The target was an HTH crp-type domain-containing protein from a Gemmatimonadota bacterium.

Target sequence: MSRRLRRVDEKVGSLVLLDVNGRVAQLLLDLADEAGSDKITRRLTHHTIAQMIGSSRETVSRTMRELVDRGYIEISRREILIRDRAALEASAGRS

Starting antibody Fv, numbered sequentially along each chain: VH: EVQLVQSGPELKKPGASVKVSCKASGYTSTSPRMNWVRQAPGQGLEWMGWIRTDTGKTTYADDFKGRFVFSLDTSVSTAYLQISSLKAEDTAVYYCERSFLYGNWGQGTLVTVSS VL: DIQVTQSPSSLSASVGDRVTITCITSTDDLTFLNWYQQKPGKVPKLLISGASFLQPGVPSRFSGSGSGTDFTLTISSLQPEDVATYYCLQDNYLLATFGQGTKVEIK

The predicted pose of the binder on its target:
């Protein structure tokens, strides 16, 4: 049957754990909130992001590319701009 | 399934212009970027730049600043590459490619520039 | 500026050999790396995205790895149908650069 239940129905606690997509989204929102702007100018690498959220550099790079491709963020000149905050918030709050 | 269908081959003389089209159809991803890639005969792949399909903003690789112009007609879901003042060295296959993430390539458009 | 150095430019190996192709990038700043296979007369085919994620339908003998600026494509046991030119692509969300390509042949 379904093992991809992710055991959501079985564990309320698992709903507070974010997958890598959610953890990246939450990090970017936190950095934007600290900056008081949807433009994150703090210098980041996929390696630093991976360390901050407890993931691999490779998984972070793919996740970031998906966020850019979906139009949720834009990356230019090493700056990250949140383009669709509502969508990014949904990614961070979903589990 | 996203499909990118490009316009047919072109035979041009030096000094002319050409406009290659790339029409997107089928299941559309959320990716806002359309890349253009050149491959001269017997040579490797060269990234030319991209156009954002949501804003029309463009970025060109250094070697393609000038005679190469990307544009959009969103009413027909089509991206364009225009090459002006054609030179023999512009002879190549030109590809559109969407979102280097999903592997969506157009079939390529051969542009031949000869006297 | 993005610079990508792909090596070797060509190689010749026997069926069953392990083949390794390398890309070295000039920066680790928010970079995304793909591997492509191109057979003569065909459009490029995406094999691996994000350094290590094998695309659907790609044989499991292909694998990708890498960290920082050093990335590899490995074919664990070369097959006749793997004769092609292989390209890496480095993308930093503003600019992208293909490697020079590696032509793989059977000797």
């Amino acid at each position: 049957m379904s093992r991809r239940l992710r055991r959501v129905d079985e564990k309320v606690g698992s709903l507070v754990l974010l997958d890598v997509n959610g953890r990246v989204a939450q990090l970017l929102l936190d950095l934007a909130d600290e900056a008081g702007s949807d433009k994150i100018t703090r210098r980041l690498t996929h390696h630093t992001i991976a360390q901050m959220i407890g993931s691999s550099r490779e998984t972070v790079s793919r996740t970031m590319r998906e966020l850019v491709d979906r139009g949720y963020i834009e990356i230019s000149r090493r700056e990250i701009l949140i383009r669709d905050r509502a969508a990014l918030e949904a990614s961070a709050g979903r589990s | 399934e996203v499909q990118l269908v490009q316009s047919g081959p072109e035979l041009k003389k030096p000094g002319a212009s050409v406009k290659v089209s790339c029409k997107a159809s089928g299941y559309t991803s959320t990716s806002p970027r359309m890349n253009w890639v050149r491959q001269a005969p017997g040579q490797g792949l060269e990234w030319m730049g991209w156009i954002r399909t949501d804003t029309g903003k463009t970025t060109y690789a250094d070697d393609f600043k000038g005679r190469f112009v990307f544009s959009l007609d969103t009413s027909v879901s089509t991206a364009y590459l225009q090459i002006s003042s054609l030179k023999a060295e512009d002879t190549a296959v030109y590809y559109c490619e969407r979102s280097f993430l999903y592997g969506n390539w157009g079939q390529g458009t051969l542009v031949t520039v000869s006297s | 500026d993005i610079q990508v150095t792909q090596s070797p430019s060509s190689l010749s190996a026997s069926v069953g050999d392990r083949v390794t192709i390398t890309c070295i990038t000039s920066t680790d700043d928010l970079t995304f790396l793909n591997w492509y296979q191109q057979k003569p007369g065909k459009v490029p085919k995406l094999l691996i995205s994000g350094a290590s994620f094998l695309q659907p339908g790609v044989p499991s003998r292909f694998s990708g790895s890498g960290s920082g600026t050093d990335f590899t494509l490995t074919i664990s046991s070369l097959q006749p149908e793997d004769v092609a030119t292989y390209y890496c692509l480095q993308d930093n969300y503003l600019l992208a650069t293909f490697g020079q390509g590696t032509k793989v042949e059977i000797k």

All structures and effects described here were predicted computationally and may not reflect real binding.

## Variant 1: VH R52F and VL D28A

Together, VH R52F and VL D28A lowered predicted affinity sharply, leaving no reliable pose. VH Arg52, in CDR-H2, had made no consistent target contact, and VL Asp28, in CDR-L1, had only grazed the target's Thr45. These sparse contacts did not explain the loss. The starting sequence remained the working design.

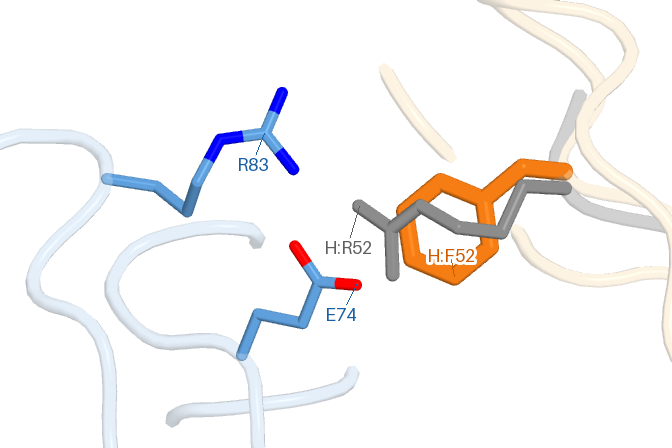
VH R52F laid onto the earlier pose near target Glu74 and Arg83, with the old side chain gray, the new one orange and target residues blue. In every panel, a dashed line is a polar contact in that particular model; the text goes by what most predictions agree on, which may be fewer bonds.

## Variant 2: VL L30E and S52K

Carrying VL L30E and S52K, the binder roughly matched the working design in predicted strength. VL Leu30 had packed against the target's Leu44, Thr45, His46, Ile75 and Ile80, whereas glutamate retained only His46. In CDR-L2, VL Lys52 packed on target Glu58, which serine had scarcely reached. VL Asp29 also lost its salt bridge to target Arg43. Why the lost contacts cost so little was unclear, and neither swap was kept.

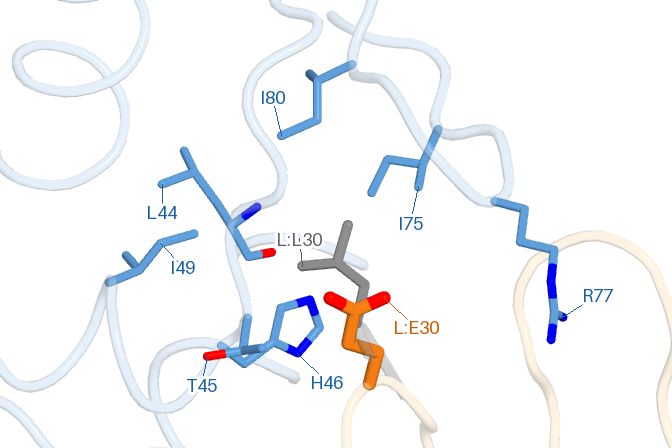
VL L30E beside target Leu44, Thr45, His46, Ile75 and Ile80.

## Variant 3: VH F100P and VL Y93F

When VH F100P and VL Y93F were introduced, predicted binding held steady. In CDR-L3, VL Phe93 preserved tyrosine's packing on the target's His46, Met64, Arg65, Val68 and Ile75 but, lacking the hydroxyl, lost the hydrogen bonds to His46 and the Ser61 backbone. In CDR-H3, VH Pro100 rested on target Arg65, which phenylalanine had only brushed, perhaps compensating. The working design was unchanged.

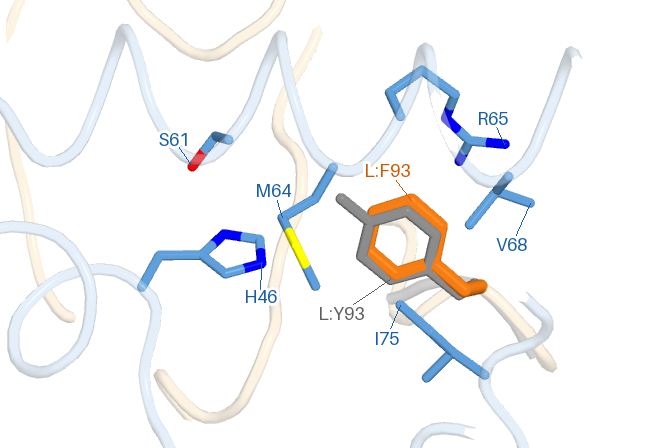
VL Y93F among target His46, Ser61, Met64, Arg65, Val68 and Ile75.

## Variant 4: VH P32M and VL L30R

With VH P32M and VL L30R, predicted binding was greatly weakened and no dependable pose emerged. VH Pro32, in CDR-H1, had packed on target Asp69, and VL Leu30 had occupied a largely nonpolar patch. Losing proline's rigidity or placing a long cation in that patch could each have been responsible. Both swaps were discarded.

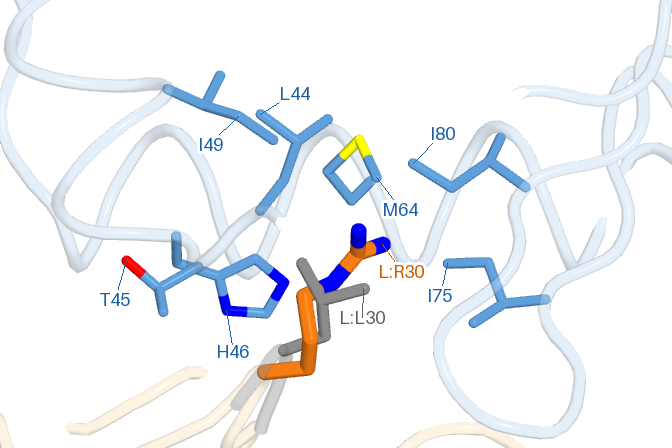
VL L30R laid onto the earlier pose near target Leu44, His46, Ile75 and Ile80.

## Variant 5: VL L94Q

The swap VL L94Q left predicted affinity essentially unchanged. Leucine had lain at the edge of the target's Ser76 and Arg77, while glutamine packed on Ser76 and hydrogen-bonded to the Ile75 backbone. The gain may have been offset by the loss of the bonds from VL Asp29 to target Arg43 and from VL Tyr93 to target Ser61. The swap was not retained.

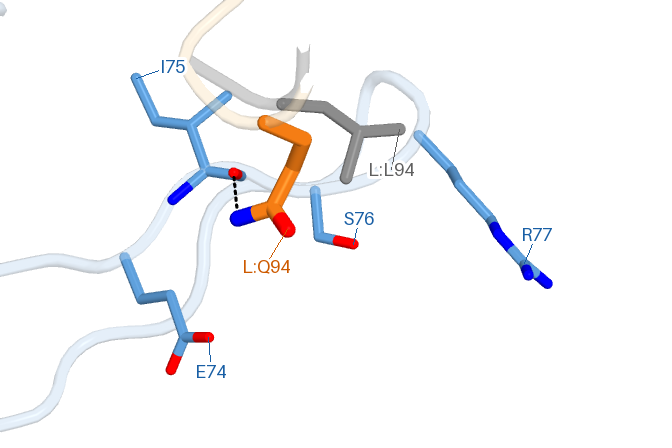
VL L94Q beside target Glu74, Ile75, Ser76 and Arg77.

## Variant 6: VH S31G and VL G50F

Bearing VH S31G and VL G50F, the binder formed a stronger predicted interaction than the working design. VL Gly50 had hardly reached the target's Glu58 and Ser61, but phenylalanine lay against Ser61, Arg62 and Arg65, and VL Ser67 gained contact with target Arg57. Aromatic rings pack well on arginine, and VH position 31 made no stable contact in either form, so the ring was the likelier contributor, though it was not tested alone. Both swaps entered the working design.

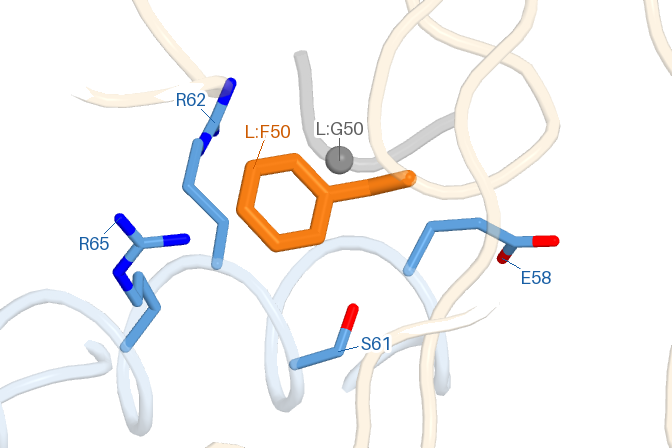
VL G50F beside target Glu58, Ser61, Arg62 and Arg65.

## Variant 7: VH F100K and VL F53Y

On introduction of VH F100K and VL F53Y, predicted binding improved. VH Lys100 made no persistent contact, where phenylalanine had grazed target Arg65. VL Tyr53 kept phenylalanine's packing on target Glu58 but lost Thr59 and Arg62. The contacts offered no explanation for the gain. Both swaps were carried forward.

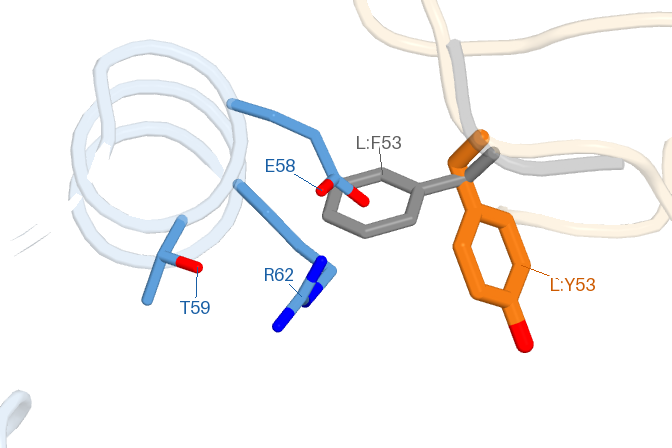
VL F53Y beside target Glu58, Thr59 and Arg62.

## Variant 8: VL L30I and F50Y

When VL L30I and F50Y were introduced, predicted binding was severely weakened, and the binder could not be placed with confidence. VL Leu30 had fitted against the target's Thr45, His46, Ile75 and Ile80, and VL Phe50 against Ser61, Arg62 and Arg65. Although both swaps were conservative, isoleucine's branch near the backbone or tyrosine's added hydroxyl may have fitted poorly. Neither was kept.

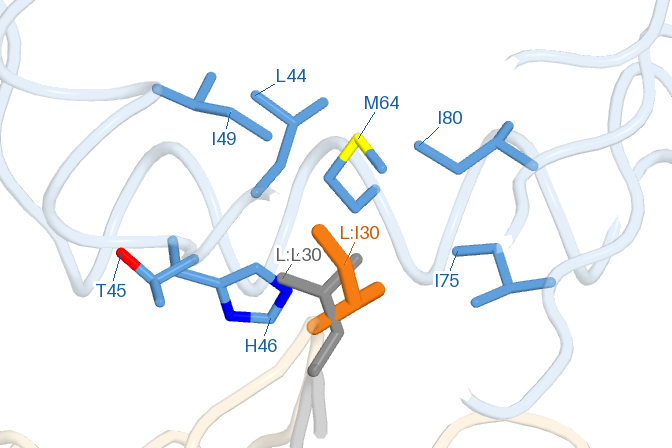
VL L30I with target Thr45, His46, Ile75 and Ile80.

## Variant 9: VH L101V and VL D91T

The pair VH L101V and VL D91T lowered predicted affinity drastically and gave no trustworthy pose. VH Leu101 had no regular target contact in the working design, whereas VL Asp91 formed a salt bridge with target Arg65. Neutral threonine could not supply that charge, making it the more plausible cause. The pair was dropped.

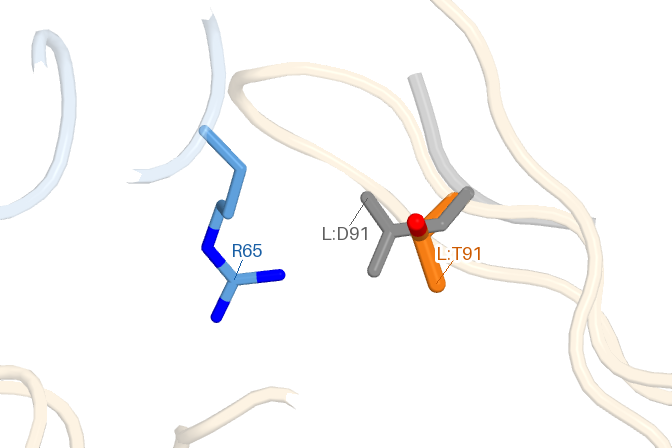
VL D91T laid onto the earlier pose beside target Arg65.

## Variant 10: VL F32Y

Carrying VL F32Y, the binder was predicted to hold the target more tightly. Phenylalanine had made only glancing contact with the target's Ser61 and Arg65, while tyrosine packed on Ser61 and hydrogen-bonded to Arg65. VH Lys100 also gained a salt bridge with target Glu66. The added hydroxyl probably suited this polar helix face, and the swap joined the working design.

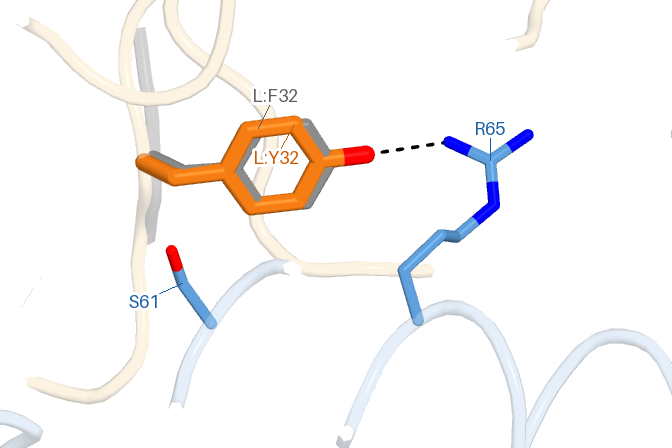
VL F32Y beside target Ser61 and Arg65.

## Variant 11: VL Y53E and Y93T

Once VL Y53E and Y93T were introduced, predicted binding declined steeply. VL Glu53 formed a salt bridge with target Arg62, which tyrosine had only skimmed. VL Thr93, however, reached just the target's Arg65 and Val68, losing tyrosine's hydrogen bonds and its packing on His46, Met64 and Ile75. Removing the large ring probably outweighed the new charge pair. The working design stood.

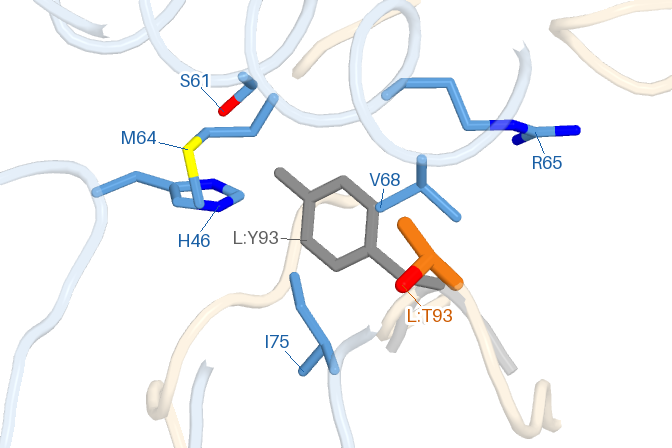
VL Y93T among target His46, Ser61, Met64, Arg65, Val68 and Ile75.

## Variant 12: VL T31H and S52R

With VL T31H and S52R, predicted binding was weakened. VL His31 kept threonine's backbone hydrogen bond to target His46, and VL Arg52 replaced serine's hydrogen bond to target Glu58 with packing and a salt bridge. VL Tyr53 gained contacts along the same helix, while VL Tyr32 left target Ser61. These mostly favorable changes did not account for the decline, and both swaps were set aside.

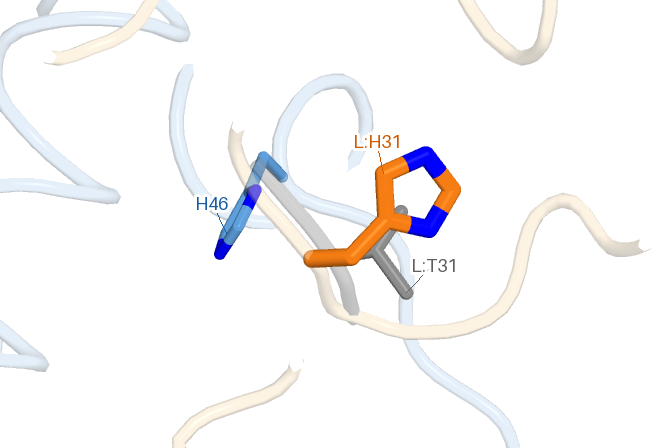
VL T31H beside target His46.

## Variant 13: VL D29L and L30R

The adjacent swaps VL D29L and L30R lowered predicted affinity. VL Leu29 lost aspartate's salt bridges with the target's Arg43 and Arg78. The binder adopted a different pose, in which VL Arg30 abandoned leucine's patch, packed on target Val16, bonded to its backbone and met the like charge of target Arg23. Changing both residues apparently unseated CDR-L1. Neither swap was retained.

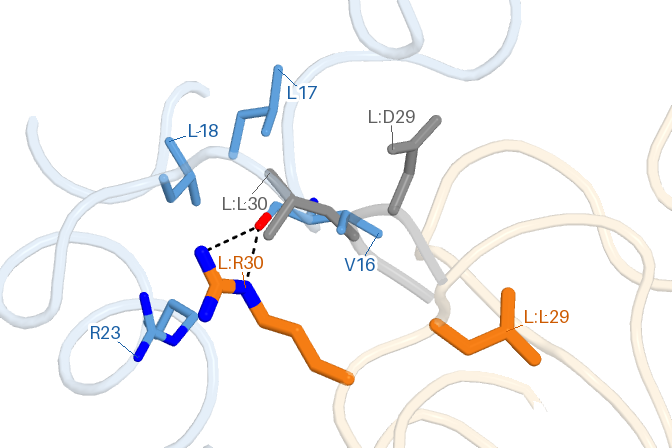
VL L30R and D29L near target Val16, Leu17, Leu18 and Arg23, with the old binder laid onto the new pose.

## Variant 14: VH R52I

Carrying VH R52I, the binder formed a far weaker predicted interaction. In the working design, VH Arg52 had come to hydrogen-bond to the backbone of the target's Val68 and Asp69 at a helix end, where exposed carbonyls suit a cationic donor. Isoleucine made no lasting contact, and VH Lys57 now lay near the like-charged target Arg83. Loss of the backbone bonds was the likely cause, and arginine was kept.

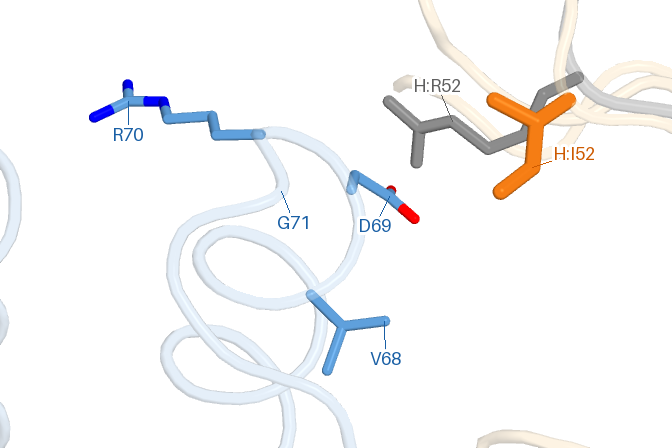
VH R52I near target Val68, Asp69, Arg70 and Gly71.

## Variant 15: VL D29E and Y93F

When VL D29E and Y93F were introduced, predicted binding declined. VL Glu29 preserved the salt bridges with target Arg43 and Arg78, but neighboring VL Leu30 slipped from target Thr45, His46 and Met64 toward Arg78. VL Phe93 again kept its packing without the hydrogen bonds. Since Y93F had been tolerated in variant 3, either the longer acid or the changed context may have mattered. Both swaps were left out.

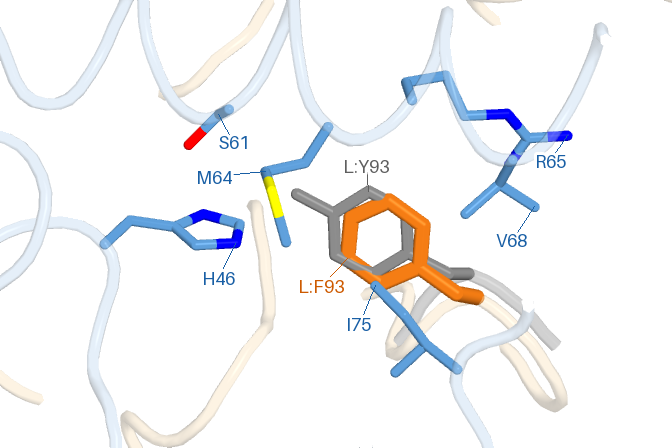
VL Y93F among target His46, Ser61, Met64, Arg65, Val68 and Ile75.

## Variant 16: VH R33Q and VL Y53F

With VH R33Q and VL Y53F, predicted binding was improved. VH Arg33 had sat near the like-charged target Arg65, whereas glutamine hydrogen-bonded to it. VL Phe53, restored from tyrosine, regained packing on the target's Glu58, Thr59 and Arg62. VH Leu101 settled on target Arg65 and Glu66, although VH Lys100 exchanged its Glu66 salt bridge for proximity to Arg65. Relieved repulsion and better packing may both have helped, and both swaps were kept.

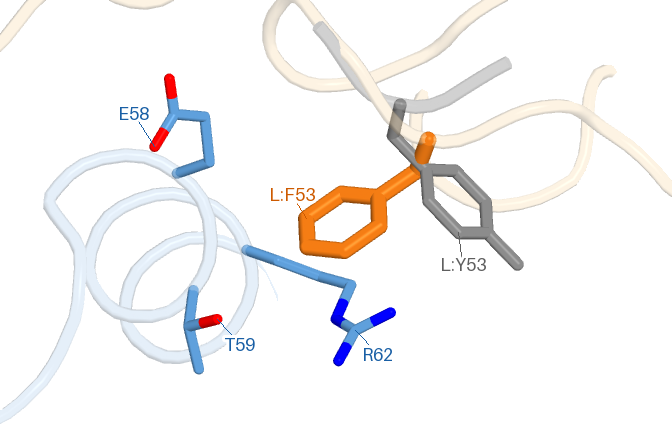
VL Y53F beside target Glu58, Thr59 and Arg62.

## What the predictions favored

Variant 16 was the best design overall, with a confidently modelled interface and far stronger predicted binding than the start. It carried VH S31G, R33Q and F100K, and VL F32Y and G50F.

Final sequence: VH: EVQLVQSGPELKKPGASVKVSCKASGYTSTGPQMNWVRQAPGQGLEWMGWIRTDTGKTTYADDFKGRFVFSLDTSVSTAYLQISSLKAEDTAVYYCERSKLYGNWGQGTLVTVSS VL: DIQVTQSPSSLSASVGDRVTITCITSTDDLTYLNWYQQKPGKVPKLLISFASFLQPGVPSRFSGSGSGTDFTLTISSLQPEDVATYYCLQDNYLLATFGQGTKVEIK

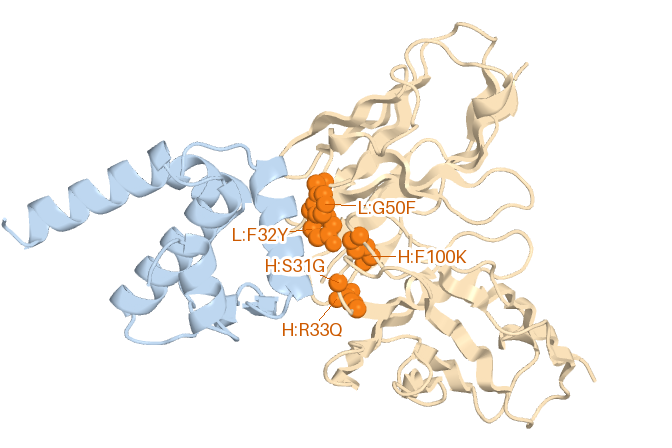
The final complex, with the target pale blue, the binder pale orange and side chains differing from the start as orange spheres.

The predictions favored surrounding target Arg65 with an acid at VL 91, hydrogen-bonding side chains at VL 32 and VH 33, and phenylalanine at VL 50. Phenylalanine at VL 53 extended the packing along that helix. They also favored a large aromatic, preferably tyrosine, at VL 93 between target His46 and Ile75, and arginine at VH 52 for the backbone of target Val68 and Asp69. Aspartate at VL 29, facing target Arg78, and leucine at VL 30 were the safest choices in CDR-L1, although glutamate at 30 was tolerated in one pair.

The clearest change to avoid was a hydrophobic replacement for VH Arg52. Paired swaps also argued, less directly, against shrinking VL Tyr93, neutralizing VL Asp91, placing arginine at VL 30, or relying on new salt bridges to target Glu58 or Arg62 to raise predicted affinity.